# A minibinder for the DUF4226 domain-containing protein of Mycolicibacter arupensis

Target sequence: MPEEIGPHADAARAREAALAQRLQRSVHTDRAFLATLRDAAQVTVQGRRRLDSIEAEIRQALAQHRAALNTPAGARQFQRFLSAKTCDIHRVIADTVADSQARARSVRTLGSGYSVQDRRRPTIQAVGVVGLG

Starting binder: GWYEINIKILEKFIKRLKKLLKIVKKLGKKDPEKYKELEEALEKLIDKMEEIKEEVKELKEAA

Computed backbone of the complex, before any changes:
Amino acid sequence: MPEEIGPHADAARAREAALAQRLQRSVHTDRAFLATLRDAAQVTVQGRRRLDSIEAEIRQALAQHRAALNTPAGARQFQRFLSAKTCDIHRVIADTVADSQARARSVRTLGSGYSVQDRRRPTIQAVGVVGLG
Amino acid sequence: GWYEINIKILEKFIKRLKKLLKIVKKLGKKDPEKYKELEEALEKLIDKMEEIKEEVKELKEAA
Repeated sequence: MPEEIGPHADAARAREAALAQRLQRSVHTDRAFLATLRDAAQVTVQGRRRLDSIEAEIRQALAQHRAALNTPAGARQFQRFLSAKTCDIHRVIADTVADSQARARSVRTLGSGYSVQDRRRPTIQAVGVVGLG
Repeated sequence: GWYEINIKILEKFIKRLKKLLKIVKKLGKKDPEKYKELEEALEKLIDKMEEIKEEVKELKEAA
């Protein structure tokens, strides 16, 4: 057992192990932080895709109902359709903003204890818009 | 005719989208990179709705 040389070698190994553990925790925290940032960026891209889908629905509705647009019933149906799409677009934007703010808060929390800093802005109410006609 | 009513409906829709774009731009001043994709997507959507409005105007003139 050649490793009996004494407490100084044991203390050095303990310090190395402690440093290795701190480095490993720092790497793990950095990876979680980067994953959270990537998710936040994807939320905005997902909002873009939802808006593109709504655009496609409007073009398809116009193409399908072109002849009906020259009628009173068709015009009223088109108005109701666009009103519904307005609500859908507001929801996409509200969802995207709320989700982005929630993920940004998670990033700050992972960033070491700034969780006590608060601007008193609820995440879900970021748009807070009531439709005014 | 009825195409004129639909053009006015589209104009109101576009006006509401422009109001929404102003809200998104206001949020983006606080954090420009966070909402950039959403702002650009909404601008693109508005441009496409303007194109649709012009298509309806062409249908009116052809009638």

Every structure and binding effect described here was predicted by computation, not measured.

## Helix 2 and the start of helix 1

The first mutant changed binder Leu42 to Ile in helix 2, where the leucine grazed target Leu51 and Ile93. Predicted binding was weaker, so the starting design stayed. The isoleucine settled against target Ile93, but binder Phe13 lost target Leu82. Branching next to the backbone may have disturbed the fit between the helices.

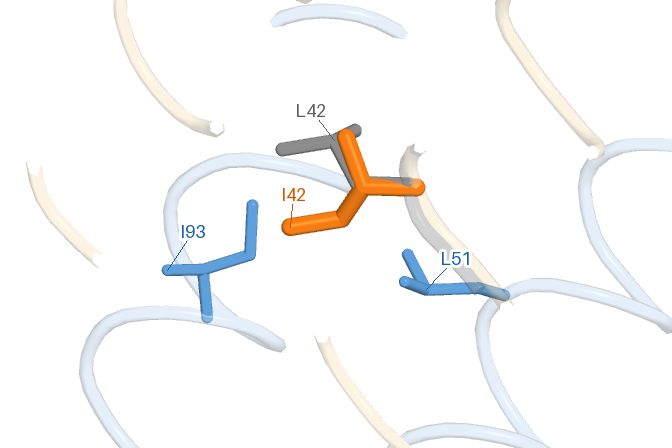
Binder Leu42 to Ile, with the old side chain in gray, the new one in orange, and target Leu51 and Ile93 in blue. In every panel, a dashed line is a polar contact in that particular model; the discussion ignores those that don't recur across predictions.

Next came Gly1 to Asn with Ile9 to Tyr. The terminal glycine had no steady partner, while Ile9, in helix 1, lay against target Gln79. The calculation favored this mutant, which became the best design so far. Tyr9 reached target Leu82 as well as Gln79, Asn1 brushed target Asn70, and binder Trp2 gained a backbone hydrogen bond to that asparagine. Either the broader ring or a steadier helix start could have helped.

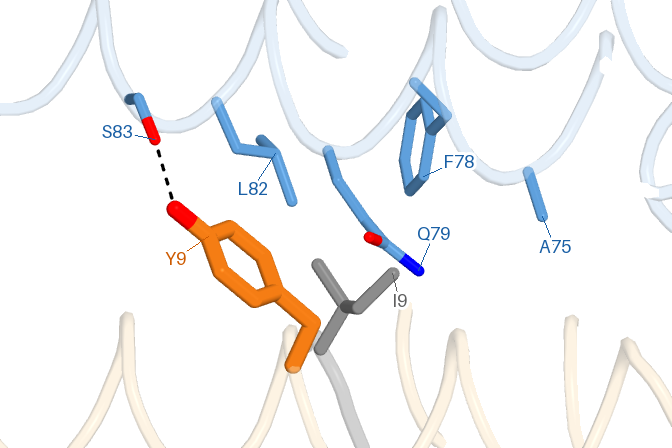
Binder Ile9 to Tyr, near target Ala75, Gln79 and Leu82.

## Along the face of helix 2

On that background, Leu38 to Met was paired with Met49 to Ser. The leucine had rested on target Ile93 and Thr96, the methionine on target Ile58. This mutant was expected to be a much weaker binder. Met38 added target Leu51 and Val92, but Ser49 held no lasting contact. Uncovering Ile58 was a plausible cost, although the replacements were not separated.

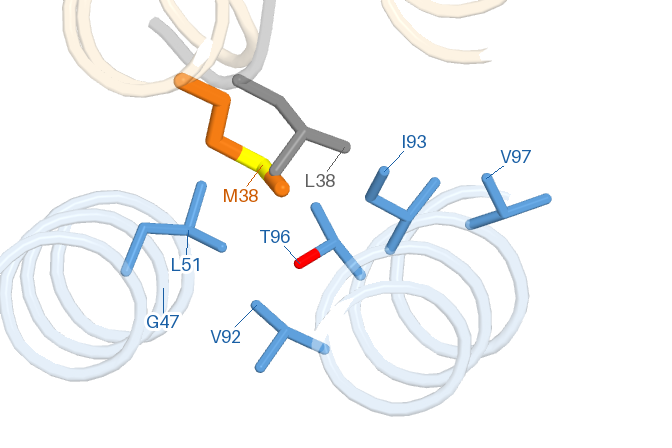
Binder Leu38 to Met, among target Leu51, Val92, Ile93 and Thr96.

Arg16 to Lys and Lys44 to Ser altered a helix 1 contact with target Thr86 and a helix 2 salt bridge to target Asp52, respectively. The pair was expected to reduce affinity. Lys16 only skimmed the threonine, and the short, neutral serine could not keep the bridge. Either loss might have mattered.

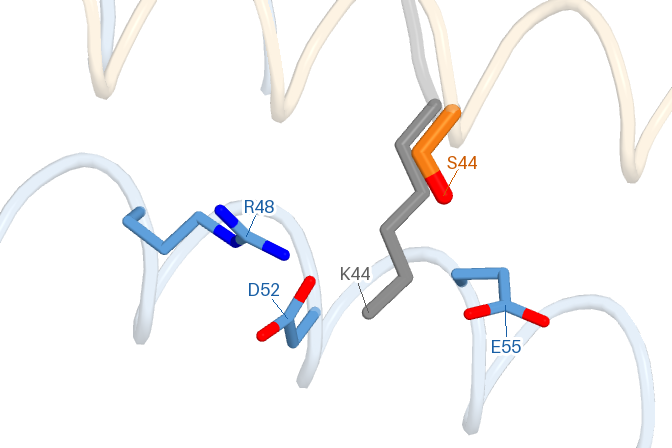
Binder Lys44 to Ser, facing target Arg48, Asp52 and Glu55.

Leu38 to Ile then revisited, on its own, the side chain lying on target Ile93 and Thr96. It was disfavored by the calculation. The isoleucine left both partners and met target Gly47 instead. Since the two residues are isomers, shape probably mattered here beyond simple hydrophobicity.

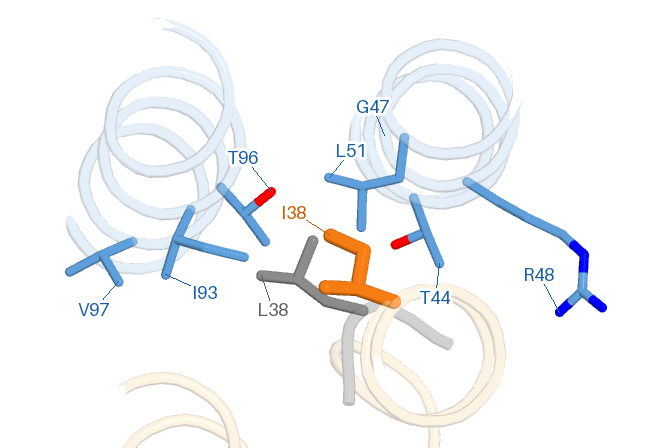
Binder Leu38 to Ile, with target Gly47, Ile93 and Thr96.

## Around target Ser100 and Ile93

Early in helix 2, binder Lys34 leaned on target Ser100. Changing Lys34 to Asp was expected to enhance affinity, and the replacement joined Asn1 and Tyr9 in the best design so far. The aspartate hydrogen-bonded to Ser100 and formed a salt bridge with target Arg103. The likely reason was complementarity: a negative side chain had replaced a positive one near an arginine.

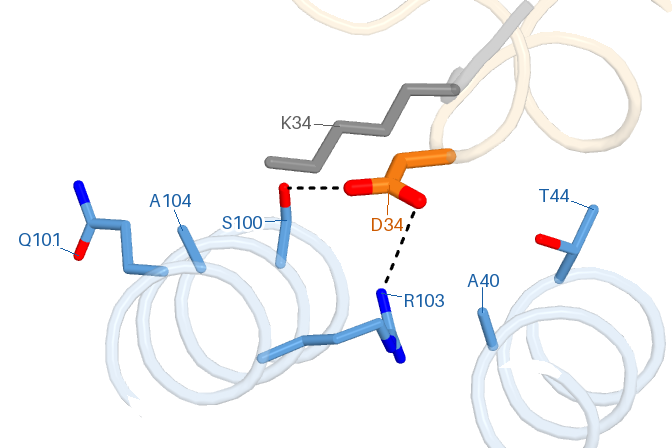
Binder Lys34 to Asp, near target Thr44, Ser100 and Arg103.

Next door, Tyr35 to Phe removed the hydroxyl from a ring covering target Thr96, Val97 and Ser100. Predicted binding was about the same, and the tyrosine stayed. Phenylalanine kept those partners, suggesting that the hydroxyl contributed little.

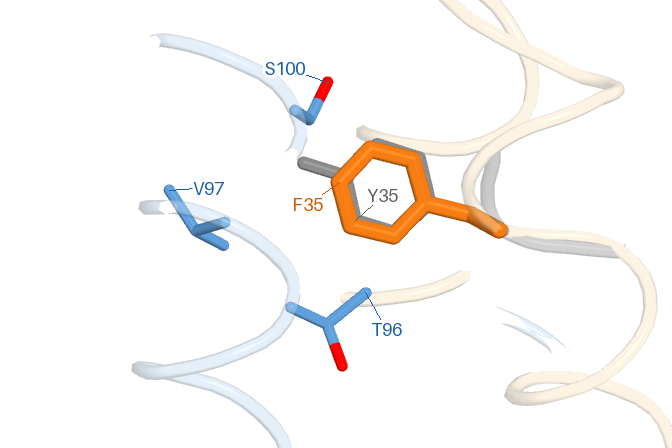
Binder Tyr35 to Phe, against target Thr96, Val97 and Ser100.

In helix 1, Leu20 to Ser shortened a side chain that met target Ile93. The calculation showed no real preference, so Leu20 remained. Serine made only glancing contact with target His90 and Ile93. Perhaps binder Val24 and Leu38 already covered that isoleucine well enough.

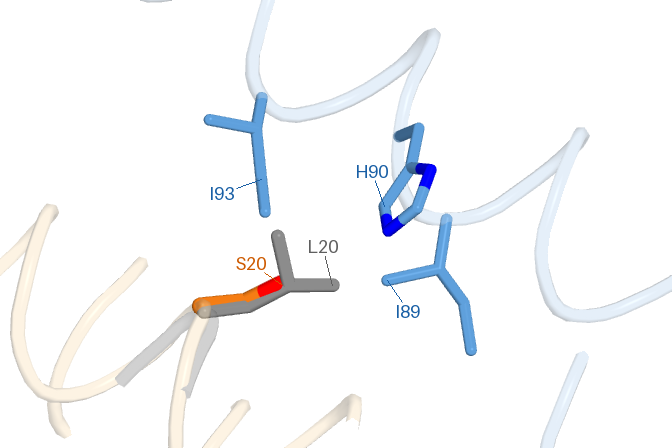
Binder Leu20 to Ser, beside target Ile89, His90 and Ile93.

## Toward the two ends of the interface

Asn6 to Trp came together with Asp34 to Arg. Binder Asn6 had hydrogen-bonded to the backbone of target Leu69 and touched target Ala75 and Phe78, while Asp34 engaged target Ser100 and Arg103. Predicted binding was far weaker. The mutant could not be placed reliably on the target, so its contacts were unknown. A bulky ring in a small polar site and a positive charge facing Arg103 were both reasonable suspects.

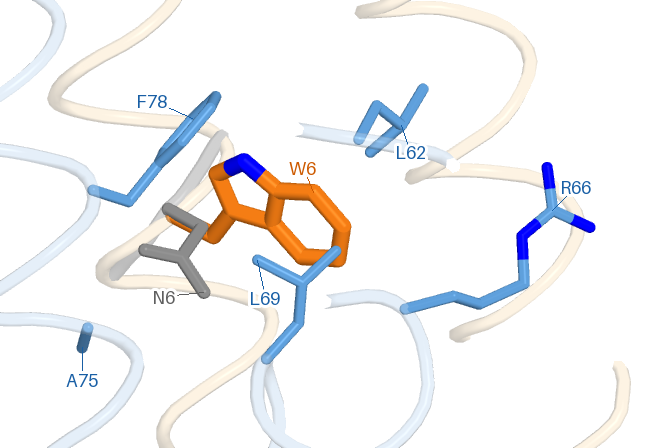
Binder Asn6 to Trp, overlaid on the earlier design's pose near target Leu69, Ala75 and Phe78.

Late in helix 2, Ile52 to Leu reshaped a residue lying against target Arg59 and Leu62. Expected affinity hardly moved, and the replacement was not kept. Leucine retained only Leu62, and binder Glu51 lost its salt bridge to target Arg59, so those arginine contacts seemed to count for little.

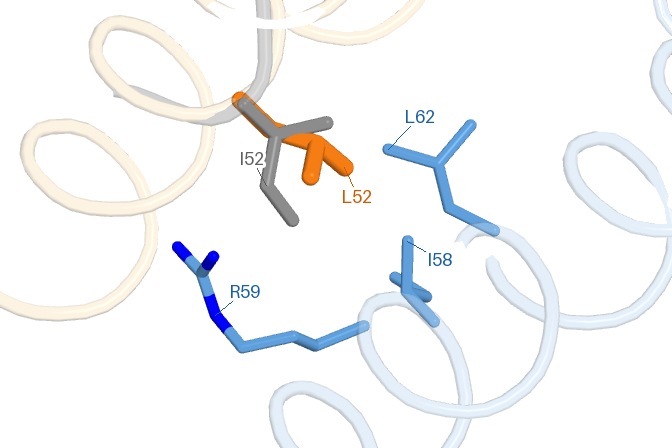
Binder Ile52 to Leu, with target Ile58, Arg59 and Leu62.

Another mutant combined Leu10 to Thr with Tyr35 to Met. The leucine had nestled against target Phe78 and Leu82, and the tyrosine against target Thr96, Val97 and Ser100. The calculation strongly disfavored it. Both new side chains scarcely reached the target, and binder Asn6 lost target Phe78. Thinner packing at both ends probably explained the result, though each replacement's share was unclear.

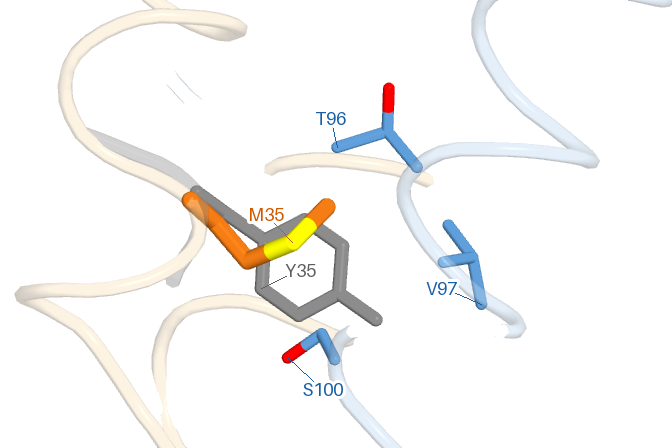
Binder Tyr35 to Met, opposite target Thr96, Val97 and Ser100.

## The middle and tail of helix 2

Leu42 to Tyr was tried with Glu55 to Asp. Binder Leu42 now sat against target Leu51, while binder Glu55 lightly touched target Arg59 and Leu62. The pair was expected to reduce affinity sharply. No trustworthy bound arrangement emerged, so contacts could not explain why. Burying a hydroxyl among nonpolar residues, or aspartate's poorer fit to a helix, might have contributed.

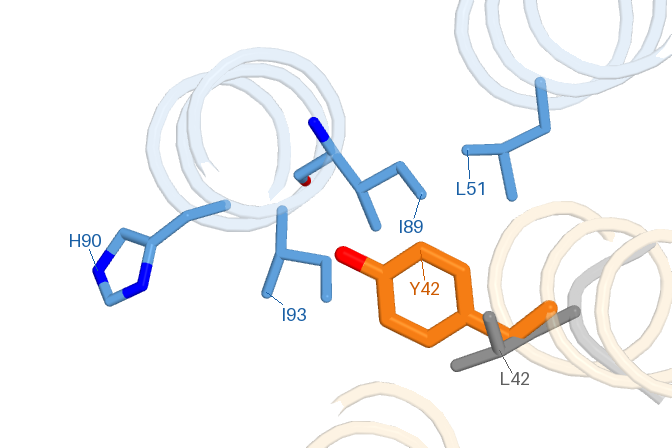
Binder Leu42 to Tyr, superimposed on the earlier design's pose beside target Leu51, Ile89 and Ile93.

Leu42 to Phe followed by itself, at the same contact with target Leu51. Predicted binding was essentially unchanged, and leucine stayed. The ring also reached target Ile89 and Ile93, but binder Leu10 lost target Leu82 and binder Leu45 lost target Ile89. Gains and losses may have cancelled. Ring size alone therefore seemed unlikely to explain the preceding mutant.

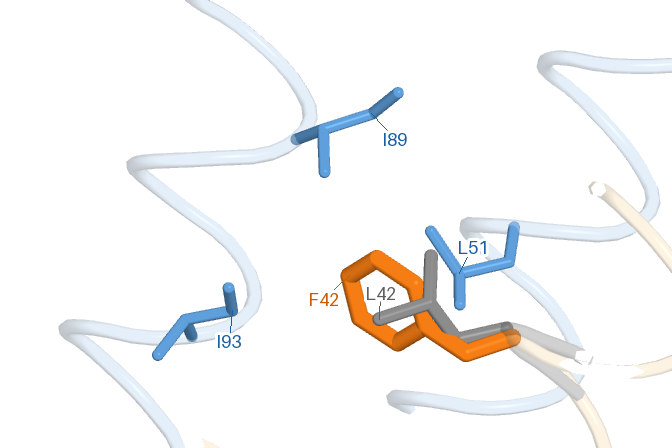
Binder Leu42 to Phe, among target Leu51, Ile89 and Ile93.

Lys44 to Ser returned, this time with Leu59 to Pro. The lysine had paired with target Asp52, and the leucine had lain along target Arg66. This was expected to be a weaker binder. The salt bridge vanished, and proline, which tends to disrupt helices, hardly met the arginine. Both mutants carrying Ser44 had fared worse, hinting that the bridge mattered, but neither isolated it.

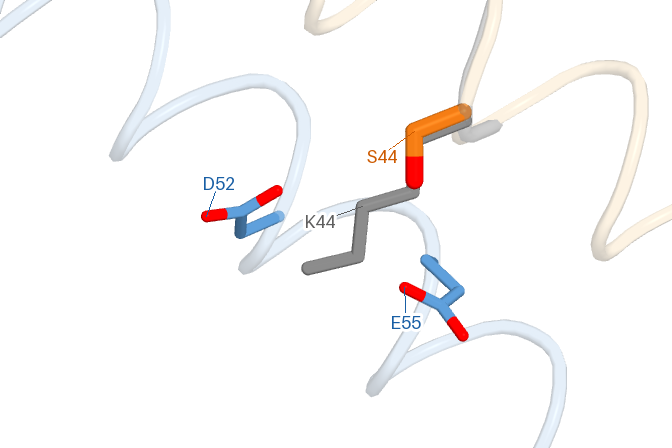
Binder Lys44 to Ser, across from target Asp52 and Glu55.

## Along the face of helix 1

Tyr9 to Phe and Leu17 to Phe were made together. The tyrosine had touched target Ala75 and Gln79, the leucine target Ile89. Predicted binding was much weaker. Phe9 traded Ala75 for target Leu82 and Phe17 added target Thr86, while binder Phe13, between them, lost target Lys85 and Ile89. The replacements may have displaced that central ring, though neither could be blamed alone.

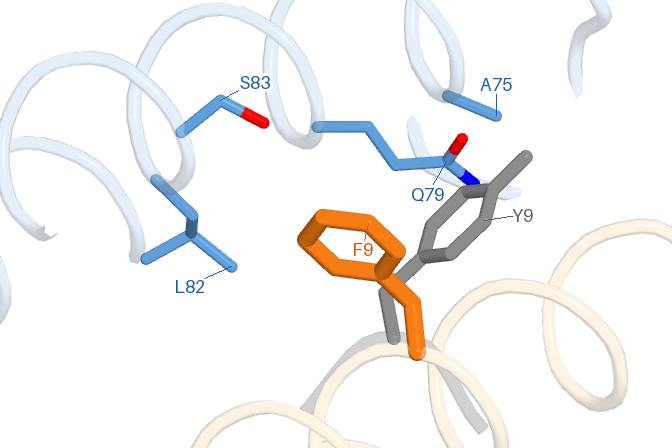
Binder Tyr9 to Phe, near target Ala75, Gln79 and Leu82.

Farther along, Leu27 to Phe enlarged a residue that only just reached target Val97. The calculation was indifferent, and Leu27 was retained. The ring made fuller contact with the valine, but extra packing at this edge apparently added little.

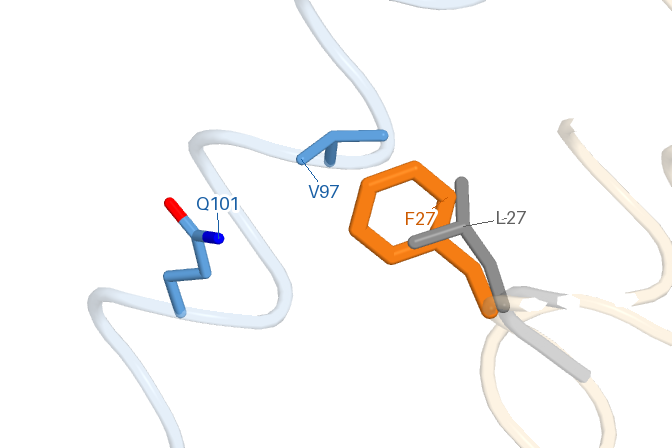
Binder Leu27 to Phe, beside target Val97 and Gln101.

## The patches at target Ile58 and Ser100

Met49 to Lys put a charge where helix 2 met target Glu55 and Ile58. It was heavily disfavored by the calculation, and no dependable complex was modelled. Despite the nearby glutamate, the site probably needed a nonpolar side chain over Ile58, a reading that also fitted the earlier Ser49 mutant.

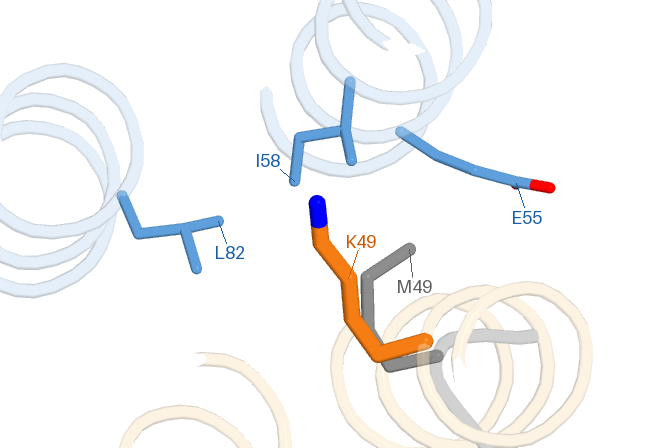
Binder Met49 to Lys, placed on the earlier design's pose by target Glu55, Ile58 and Leu82.

Phe13 to Val was combined with Asp34 to Tyr. The phenylalanine had spanned target Ile58, Leu82, Lys85, Thr86 and Ile89, and the aspartate had bonded to target Ser100 and Arg103. The replacements were expected to reduce affinity. Val13 merely grazed Leu82 and Thr86. Tyr34 lay against target Ala40, Thr96 and Ser100 and hydrogen-bonded to target Asp99, but the salt bridge was gone. Lost central packing, lost charge pairing or both could have been responsible.

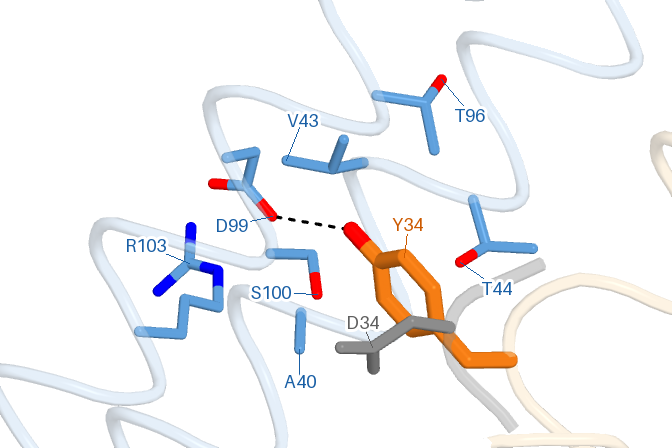
Binder Asp34 to Tyr, with target Ala40, Thr96, Asp99, Ser100 and Arg103.

## The whole interface

The best design overall carried Gly1 to Asn, Ile9 to Tyr and Lys34 to Asp. It was expected to be a much stronger binder than the starting design, and its interface was modelled with confidence.

Final binder: NWYEINIKYLEKFIKRLKKLLKIVKKLGKKDPEDYKELEEALEKLIDKMEEIKEEVKELKEAA

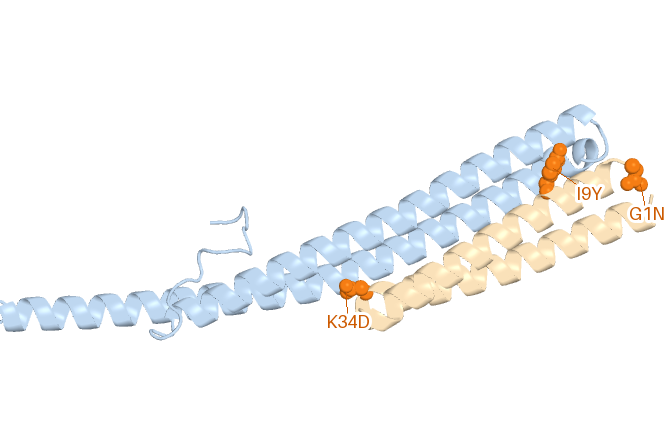
The final complex, with the target in pale blue, the binder in pale orange, and side chains that differ from the start as orange spheres.

What did this target want? The predictions favored two helices with a well-fitted nonpolar center: binder Phe13 across target Ile58, Leu82 and Ile89, Leu10 by target Phe78, Met49 over target Ile58, and Leu38 on target Ile93 and Thr96. Single replacements supported Met49 and Leu38, while the case for Phe13 and Leu10 rested on paired ones.

Around that center, they favored an aspartate at binder position 34, facing target Ser100 and Arg103, and Tyr9 together with Asn1. Less directly, they supported an aromatic ring at binder position 35, Asn6 for the target's Leu69 backbone, and Lys44 opposite target Asp52. Binder positions 20, 27 and 52 each tolerated the replacement tried, and position 42 accepted leucine or phenylalanine.

The predictions argued against isoleucine at binder positions 38 and 42, lysine at 49, and combinations that shrank the central side chains or gave up the salt bridges at 34 and 44. They did not reward added contacts alone.